A binder for this site on gamma-glutamylcyclotransferase from Chloroflexota faces a mixed chemical problem. Tryptophans and aliphatic side chains lie among charged residues, spread over helices and loops, so the binder must cover greasy surface without stranding polar groups away from water.

Target sequence: MNQSESEILPFFVYGTLLPGQPNYALWAGAIVAEERAWLEHGRLYDASAYPMLVEMGEDSVQGILITVDPDQYPAVLARLDWLEGYKPDKPEQSDYRRVAREVCLADGRTAQAWVYIGKIQYISALPIIPNGDWAAYVQNKQETIDRWWETIDSVAGRHKM

Starting design, a 63-residue minibinder with three helices: MRRRRRLTLEERHRIFYYLWRLANDDGNPRAAEAYRRILAIADDGDDDDTDDRIAELWDAFLA

Modelled complex:
Amino acid sequence: MNQSESEILPFFVYGTLLPGQPNYALWAGAIVAEERAWLEHGRLYDASAYPMLVEMGEDSVQGILITVDPDQYPAVLARLDWLEGYKPDKPEQSDYRRVAREVCLADGRTAQAWVYIGKIQYISALPIIPNGDWAAYVQNKQETIDRWWETIDSVAGRHKM
Amino acid sequence: MRRRRRLTLEERHRIFYYLWRLANDDGNPRAAEAYRRILAIADDGDDDDTDDRIAELWDAFLA
Repeated sequence: MNQSESEILPFFVYGTLLPGQPNYALWAGAIVAEERAWLEHGRLYDASAYPMLVEMGEDSVQGILITVDPDQYPAVLARLDWLEGYKPDKPEQSDYRRVAREVCLADGRTAQAWVYIGKIQYISALPIIPNGDWAAYVQNKQETIDRWWETIDSVAGRHKM
Repeated sequence: MRRRRRLTLEERHRIFYYLWRLANDDGNPRAAEAYRRILAIADDGDDDDTDDRIAELWDAFLA
């Protein structure tokens, strides 16, 4: 089940990195394939403007399996690890963990993919996202999402005191 | 010179999108430059300094 950190795998994405979502531009033209995919035994929780995936229950998470150009893969991996707060040398101190998991494809195949998963202790007060479907869910909160993305705070000076 | 500031998950997601919108939708050259510099830092994978460097660029952009 465990994959080496040096292994090249596609990414299963389910949130802000999906086509049509706020951070899709971070792929920066490195995508060579996109396929609809499902991760079984996962749930999505609403963490305000993005979802958090945890592995629990009988539900499936809907997403996309993204294959990245091998030449661009190291930069994309580092960028996504930073975005999601995954520190490979300190996984316990990470916000999300990047793990290898089997995902299902529409034609009945399965594939190993990198998945960013949240920590179960963070979900206790968060709403569940129905059907593991972030894209459909976010359509019902577009005005709130727009407001969230427009709110900007200084970050560098917060700890000077 | 020790820094303890870590960017939250929310801040990381928001920084890229906000700058991309300003650069792409509004043609803002300062936002485009900030986006490129921040992306290059994230691509480098230097976790010890990465958050501090990105936070400084972000706050400089907002100033």

Every structure and binding outcome here comes from computation, with no experimental measurement behind it. Each variant is compared with the parent sequence, the best design up to that point. Substitutions are always in the binder.

## Variant 1: position 12

Can lysine stand in for arginine through Arg12→Lys in helix 1?

Result: The variant is predicted to bind worse. Lysine keeps the hydrogen bond to the backbone of target Trp82 but loses the salt bridge to target Asp95. Arginine's longer reach probably lets it serve both.

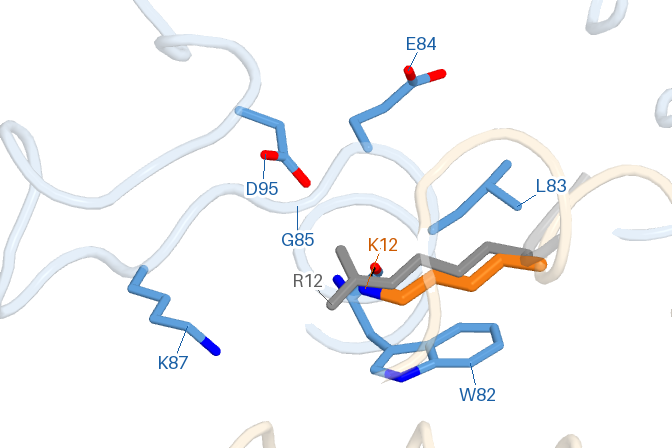
Arg12→Lys near target Trp82 and Asp95, with the old side chain gray, the new one orange and target residues blue. Each close-up shows one of several predicted models, with close polar atoms joined by dashes; some don't hold up in repeat predictions, and the text doesn't count them.

## Variant 2: positions 5, 35 and 62

What happens with Arg5→Gln in the opening loop, Tyr35→Glu in helix 2 and Leu62→Ile in helix 3?

Result: The trio comes out behind in the prediction. Ile62 gains packing against target Asp153 and Ser154, while Gln5 and Glu35 only graze the surface. Binder His13 loses its hydrogen bond to target Glu84, but no contact clearly explains the decline.

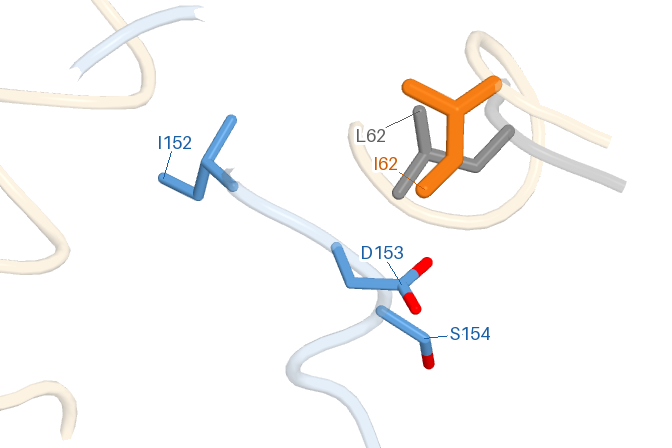
Leu62→Ile beside target Asp153 and Ser154.

## Variant 3: position 16

How does helix 1 respond to losing a ring through Phe16→Leu?

Result: The substitution is predicted to improve binding and enters the parent sequence. Leucine still rests against target Leu26 and Trp82 but gives up Leu83, whose backbone now accepts a hydrogen bond from binder Arg12. The smaller side chain may let the helix settle more comfortably.

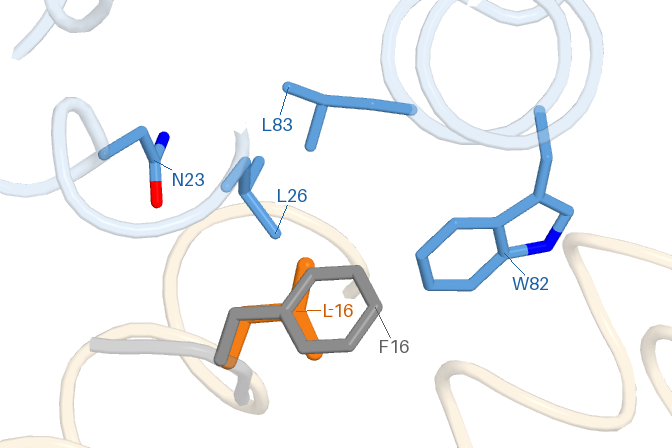
Phe16→Leu among target Leu26, Trp82 and Leu83.

## Variant 4: positions 43, 54 and 55

What does Asp43→Ser in helix 2 do alongside Ile54→His and Ala55→Leu in helix 3?

Result: Together they are predicted to impair binding severely. Ser43 trades a salt bridge with target Arg79 for a hydrogen bond, His54 puts a more polar group on target Trp82, and Leu55 loses alanine's contact with target Val155. The binder shifts, and any of the three could be responsible.

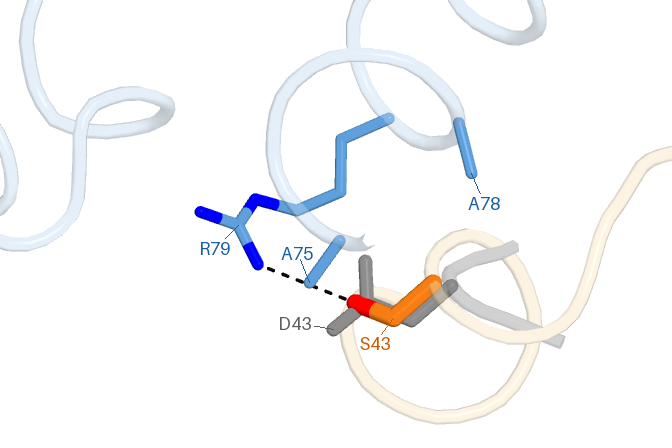
Asp43→Ser near target Ala75 and Arg79.

## Variant 5: position 59

Does one extra methylene matter in Asp59→Glu, on helix 3?

Result: It is predicted to be neutral, and the parent sequence stays. Aspartate hydrogen-bonds to target Ser154 and the backbone of Val155 and Ala156, whereas glutamate finds no lasting partner. Those bonds may be worth little more than the bonds to water they replace.

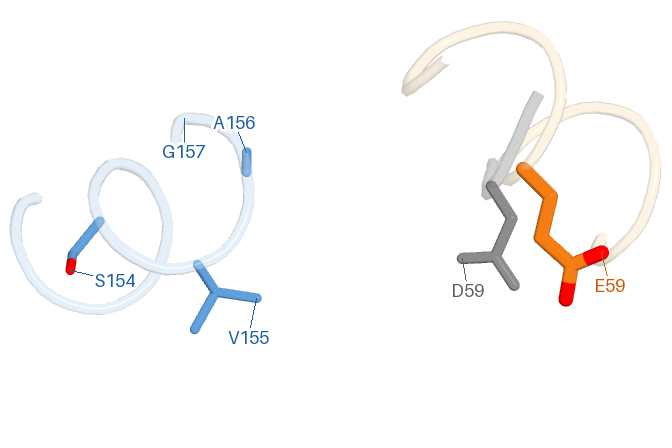
Asp59→Glu beside target Ser154, Val155 and Ala156.

## Variant 6: position 21

What if Arg21→Tyr exchanges a charge for a ring in helix 1?

Result: The variant is predicted to bind far worse. Tyrosine hydrogen-bonds to target Gln142 and touches Ile145, but the salt bridge to target Glu150 disappears. The new contacts apparently cannot repay that loss and others along the helix.

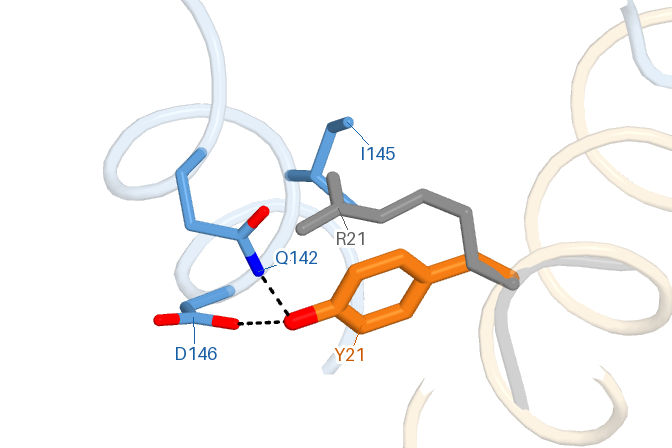
Arg21→Tyr near target Gln142 and Ile145, with the old binder overlaid on the new pose.

## Variant 7: positions 17, 42 and 62

How do Tyr17→Phe, Ala42→Leu and Leu62→Arg, one per helix, fare together?

Result: They come out far behind in the prediction. Phe17 keeps target Pro22 but loses Trp149, and Arg62 leaves target Ser154. Leu42 touches the same target residues as alanine, Arg79 and Trp82, though its bulk might contribute to the accompanying shift of the binder.

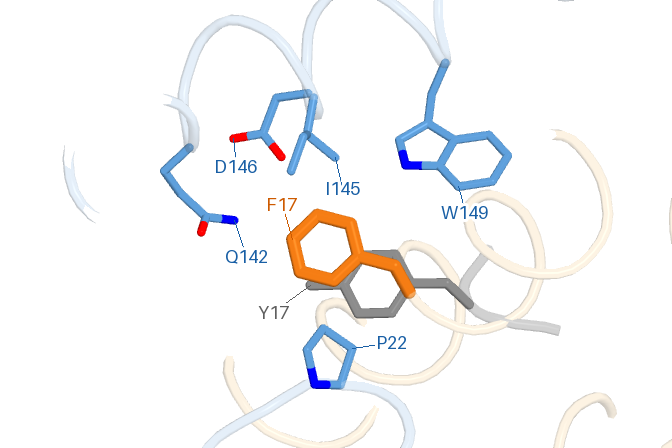
Tyr17→Phe near target Pro22 and Trp149.

## Variant 8: positions 13, 15 and 39

What follows from His13→Val and Ile15→Tyr in helix 1, plus Leu39→Glu in helix 2?

Result: The set is predicted to be strongly deleterious. In the parent sequence, His13 hydrogen-bonds to target Asn23, Ile15 meets target Val155, and Leu39 lies against target Arg79. The variant cannot be placed reliably, so its contacts are unknown.

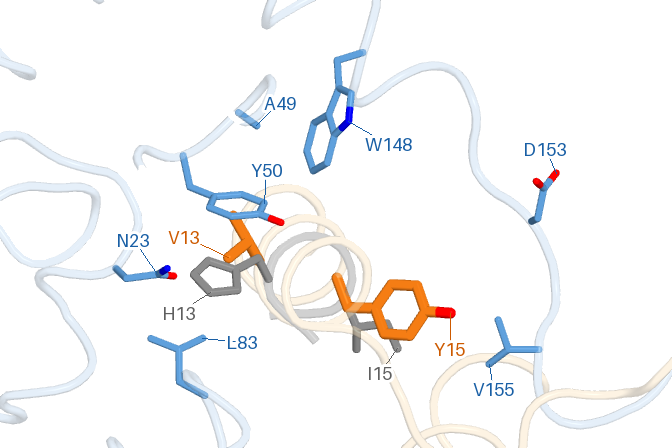
His13→Val and Ile15→Tyr with target Asn23, Leu83 and Val155.

## Variant 9: position 18

What is the effect of trimming helix 1 with Tyr18→Ala?

Result: This is predicted to impair binding greatly. Tyrosine's packing against target Ile152 vanishes, and alanine contacts target Trp149 instead. A methyl group probably covers too little of this hydrophobic patch.

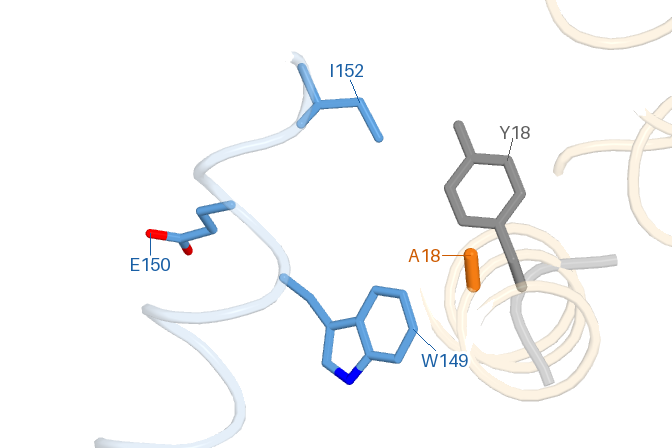
Tyr18→Ala beside target Trp149 and Ile152.

## Variant 10: positions 14, 42 and 59

How does Arg14→Met in helix 1 combine with Ala42→Leu and Asp59→Glu?

Result: The combination is predicted to bind much worse. Methionine adds packing against target Ala49 and Trp149 but cannot make arginine's hydrogen bonds to the target backbone at Trp148 and Thr151. Because Asp59→Glu alone looks neutral, suspicion falls on the other two substitutions.

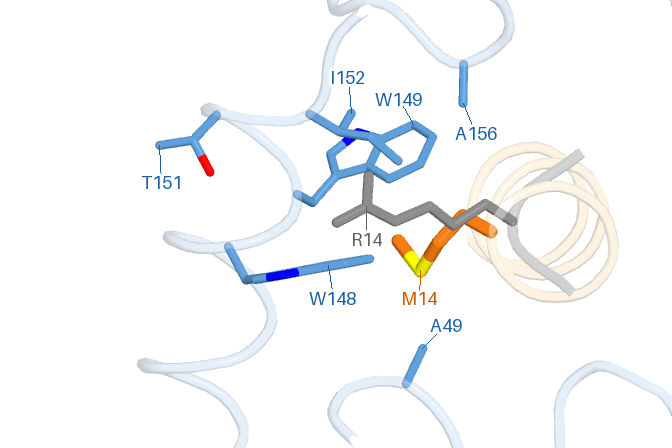
Arg14→Met among target Ala49, Trp148 and Trp149.

## Variant 11: positions 6, 12 and 16

What about Arg6→His in the opening loop, with Arg12→Val and Leu16→Trp?

Result: The variant falls far behind in the prediction, with no dependable docking arrangement. Both arginines that pair with target Asp95 are gone, and tryptophan may crowd a spot where leucine already outperforms phenylalanine. These effects cannot be separated.

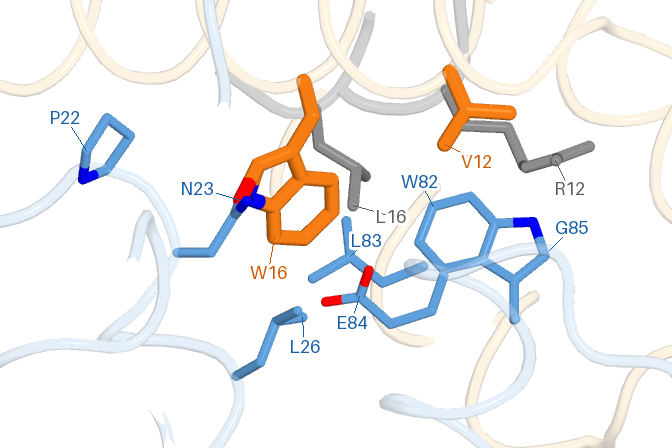
Leu16→Trp and Arg12→Val near target Leu26, Trp82 and Leu83.

## Variant 12: position 51

How does helix 3 take Asp51→Pro?

Result: The substitution is predicted to be highly deleterious. Aspartate's hydrogen bond to target Trp82 is lost and the binder moves. Proline, lacking a backbone NH, may also disturb the helix.

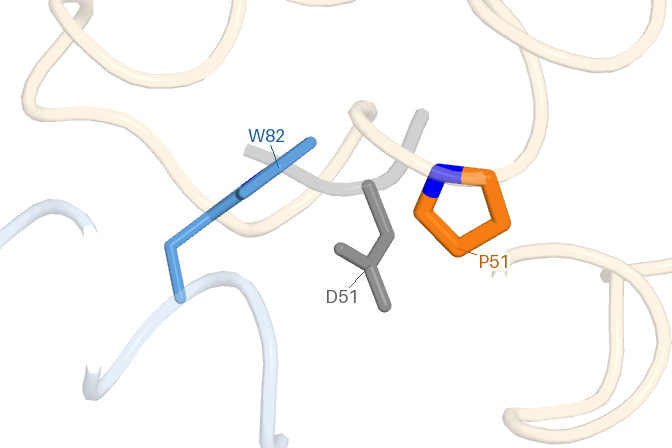
Asp51→Pro beside target Trp82.

## Variant 13: position 58

Is one hydrophobic residue as good as another in Trp58→Ile, on helix 3?

Result: Isoleucine is predicted to bind far worse. Tryptophan spans target Ile152 and Val155, while isoleucine reaches only Val155, suggesting that the ring's breadth matters.

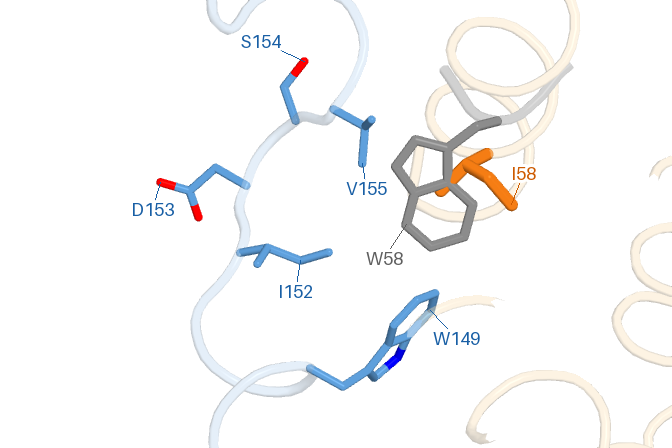
Trp58→Ile near target Ile152 and Val155.

## Variant 14: positions 14, 42 and 43

Where do Arg14→Asn, Ala42→Ile and Asp43→Ser lead?

Result: They are predicted to impair binding. Asn14 still touches target Trp148 but loses Ile152 and the hydrogen bonds to the target backbone. Ile42 keeps alanine's partners, and Ser43 again forfeits the salt bridge to target Arg79. No single cause is isolated.

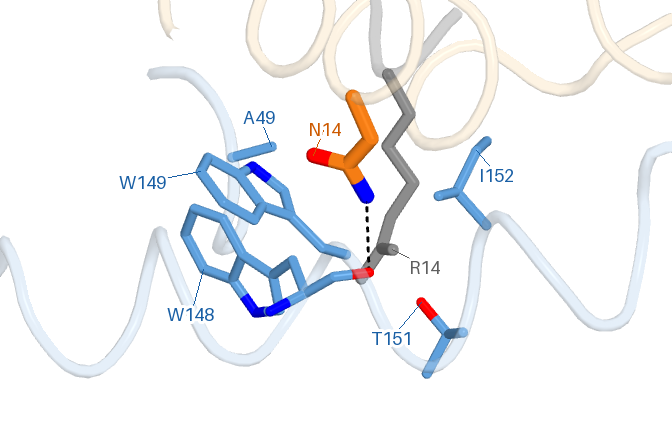
Arg14→Asn near target Trp148, Thr151 and Ile152.

## Variant 15: position 10

What does removing a charge from helix 1 with Glu10→Ile do?

Result: It is predicted to be beneficial and joins Leu16 in the parent sequence. Both side chains lie against target Tyr50 and Trp148, but isoleucine plausibly suits these rings better because it has no carboxylate to strip of water. Binder Tyr17 and Arg21 also gain polar contacts with target Asp146.

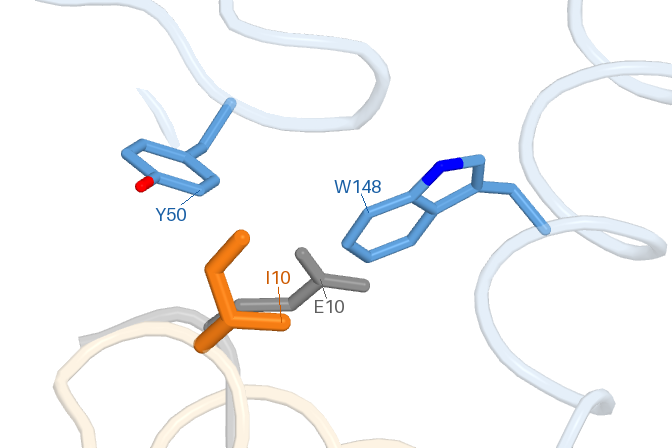
Glu10→Ile beside target Tyr50 and Trp148.

## Variant 16: positions 14, 43 and 46

What happens when Arg14→Asp and Asp43→Glu accompany Asp46→Pro in the loop after helix 2?

Result: The variant comes out ahead in the prediction, and all three substitutions are carried forward. Asp14 keeps a hydrogen bond to target Ser154 and sits against Trp148 and Ile152. Glu43 touches target Ala28 and Arg79 without the former salt bridge. Pro46 gives up a salt bridge to target Lys87 but extends the packing from Trp82 to Ala78 and Arg79. The binder repositions, so the gain may reflect a better overall fit that no one substitution can claim.

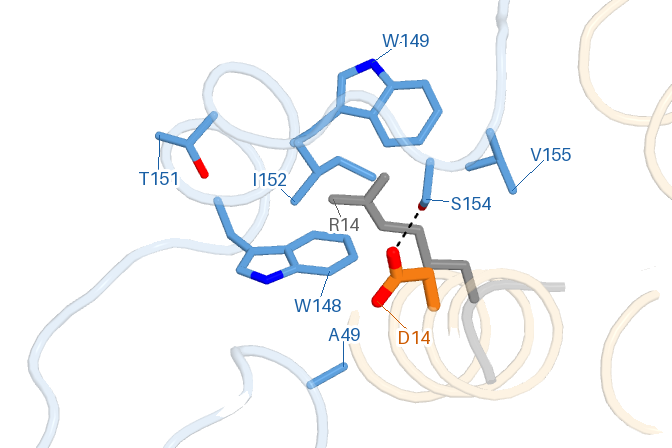
Arg14→Asp among target Trp148, Ile152 and Ser154.

## Variant 17: positions 17, 58 and 61

What comes of changing three aromatics with Tyr17→Leu, Trp58→Tyr and Phe61→Asn?

Result: The variant is predicted to bind much worse. Leu17 loses target Ala49 and Trp148 while gaining Pro22, and Tyr58 keeps target Trp149 but loses Val155. Position 61 in helix 3 has no stable target contact either way. The binder shifts, and reduced hydrophobic coverage is a likely cost.

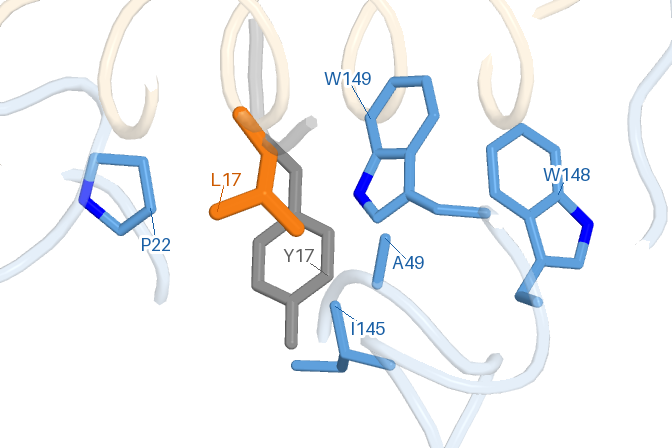
Tyr17→Leu near target Pro22, Ile145 and Trp148.

## What this target wants

The best design is variant 16, predicted to bind far better than the start, with a confidently modelled interface. It carries Glu10→Ile, Arg14→Asp, Phe16→Leu, Asp43→Glu and Asp46→Pro.

Final sequence: MRRRRRLTLIERHDILYYLWRLANDDGNPRAAEAYRRILAIAEDGPDDDTDDRIAELWDAFLA

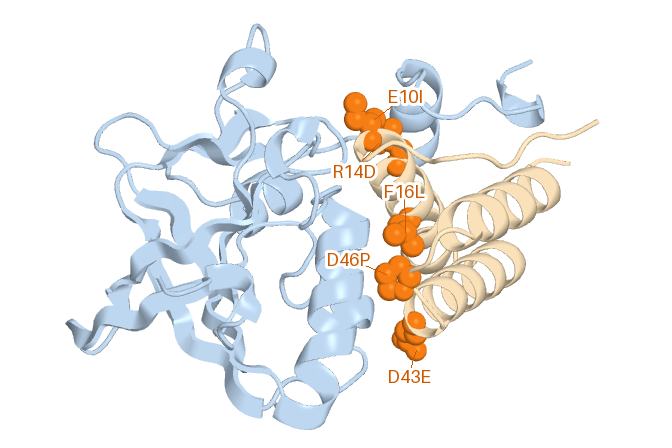
The final complex, with the target pale blue, the binder pale orange and side chains that differ from the start as orange spheres.

The predictions favor large aromatics at binder positions 17, 18 and 58, which together cover target Ile145, Trp148, Trp149 and Val155. Single substitutions support this at 18 and 58. Around target Trp82, they favor hydrogen bonds from binder Arg12 and Asp51, with Ala42, Pro46 and Ile54 supplying packing. Arginine is also preferred over tyrosine at binder position 21.

Isoleucine at 10 and leucine at 16 each bring a predicted gain, although neither keeps a steady target contact in the final pose. Asp14, Glu43 and Pro46 are supported only as a set.

The predictions argue against shrinking the rings at 18 and 58, shortening Arg12 or placing proline at 51. Bulkier residues at 42 and serine at 43 also deserve caution, since they appear only in losing variants, though never alone.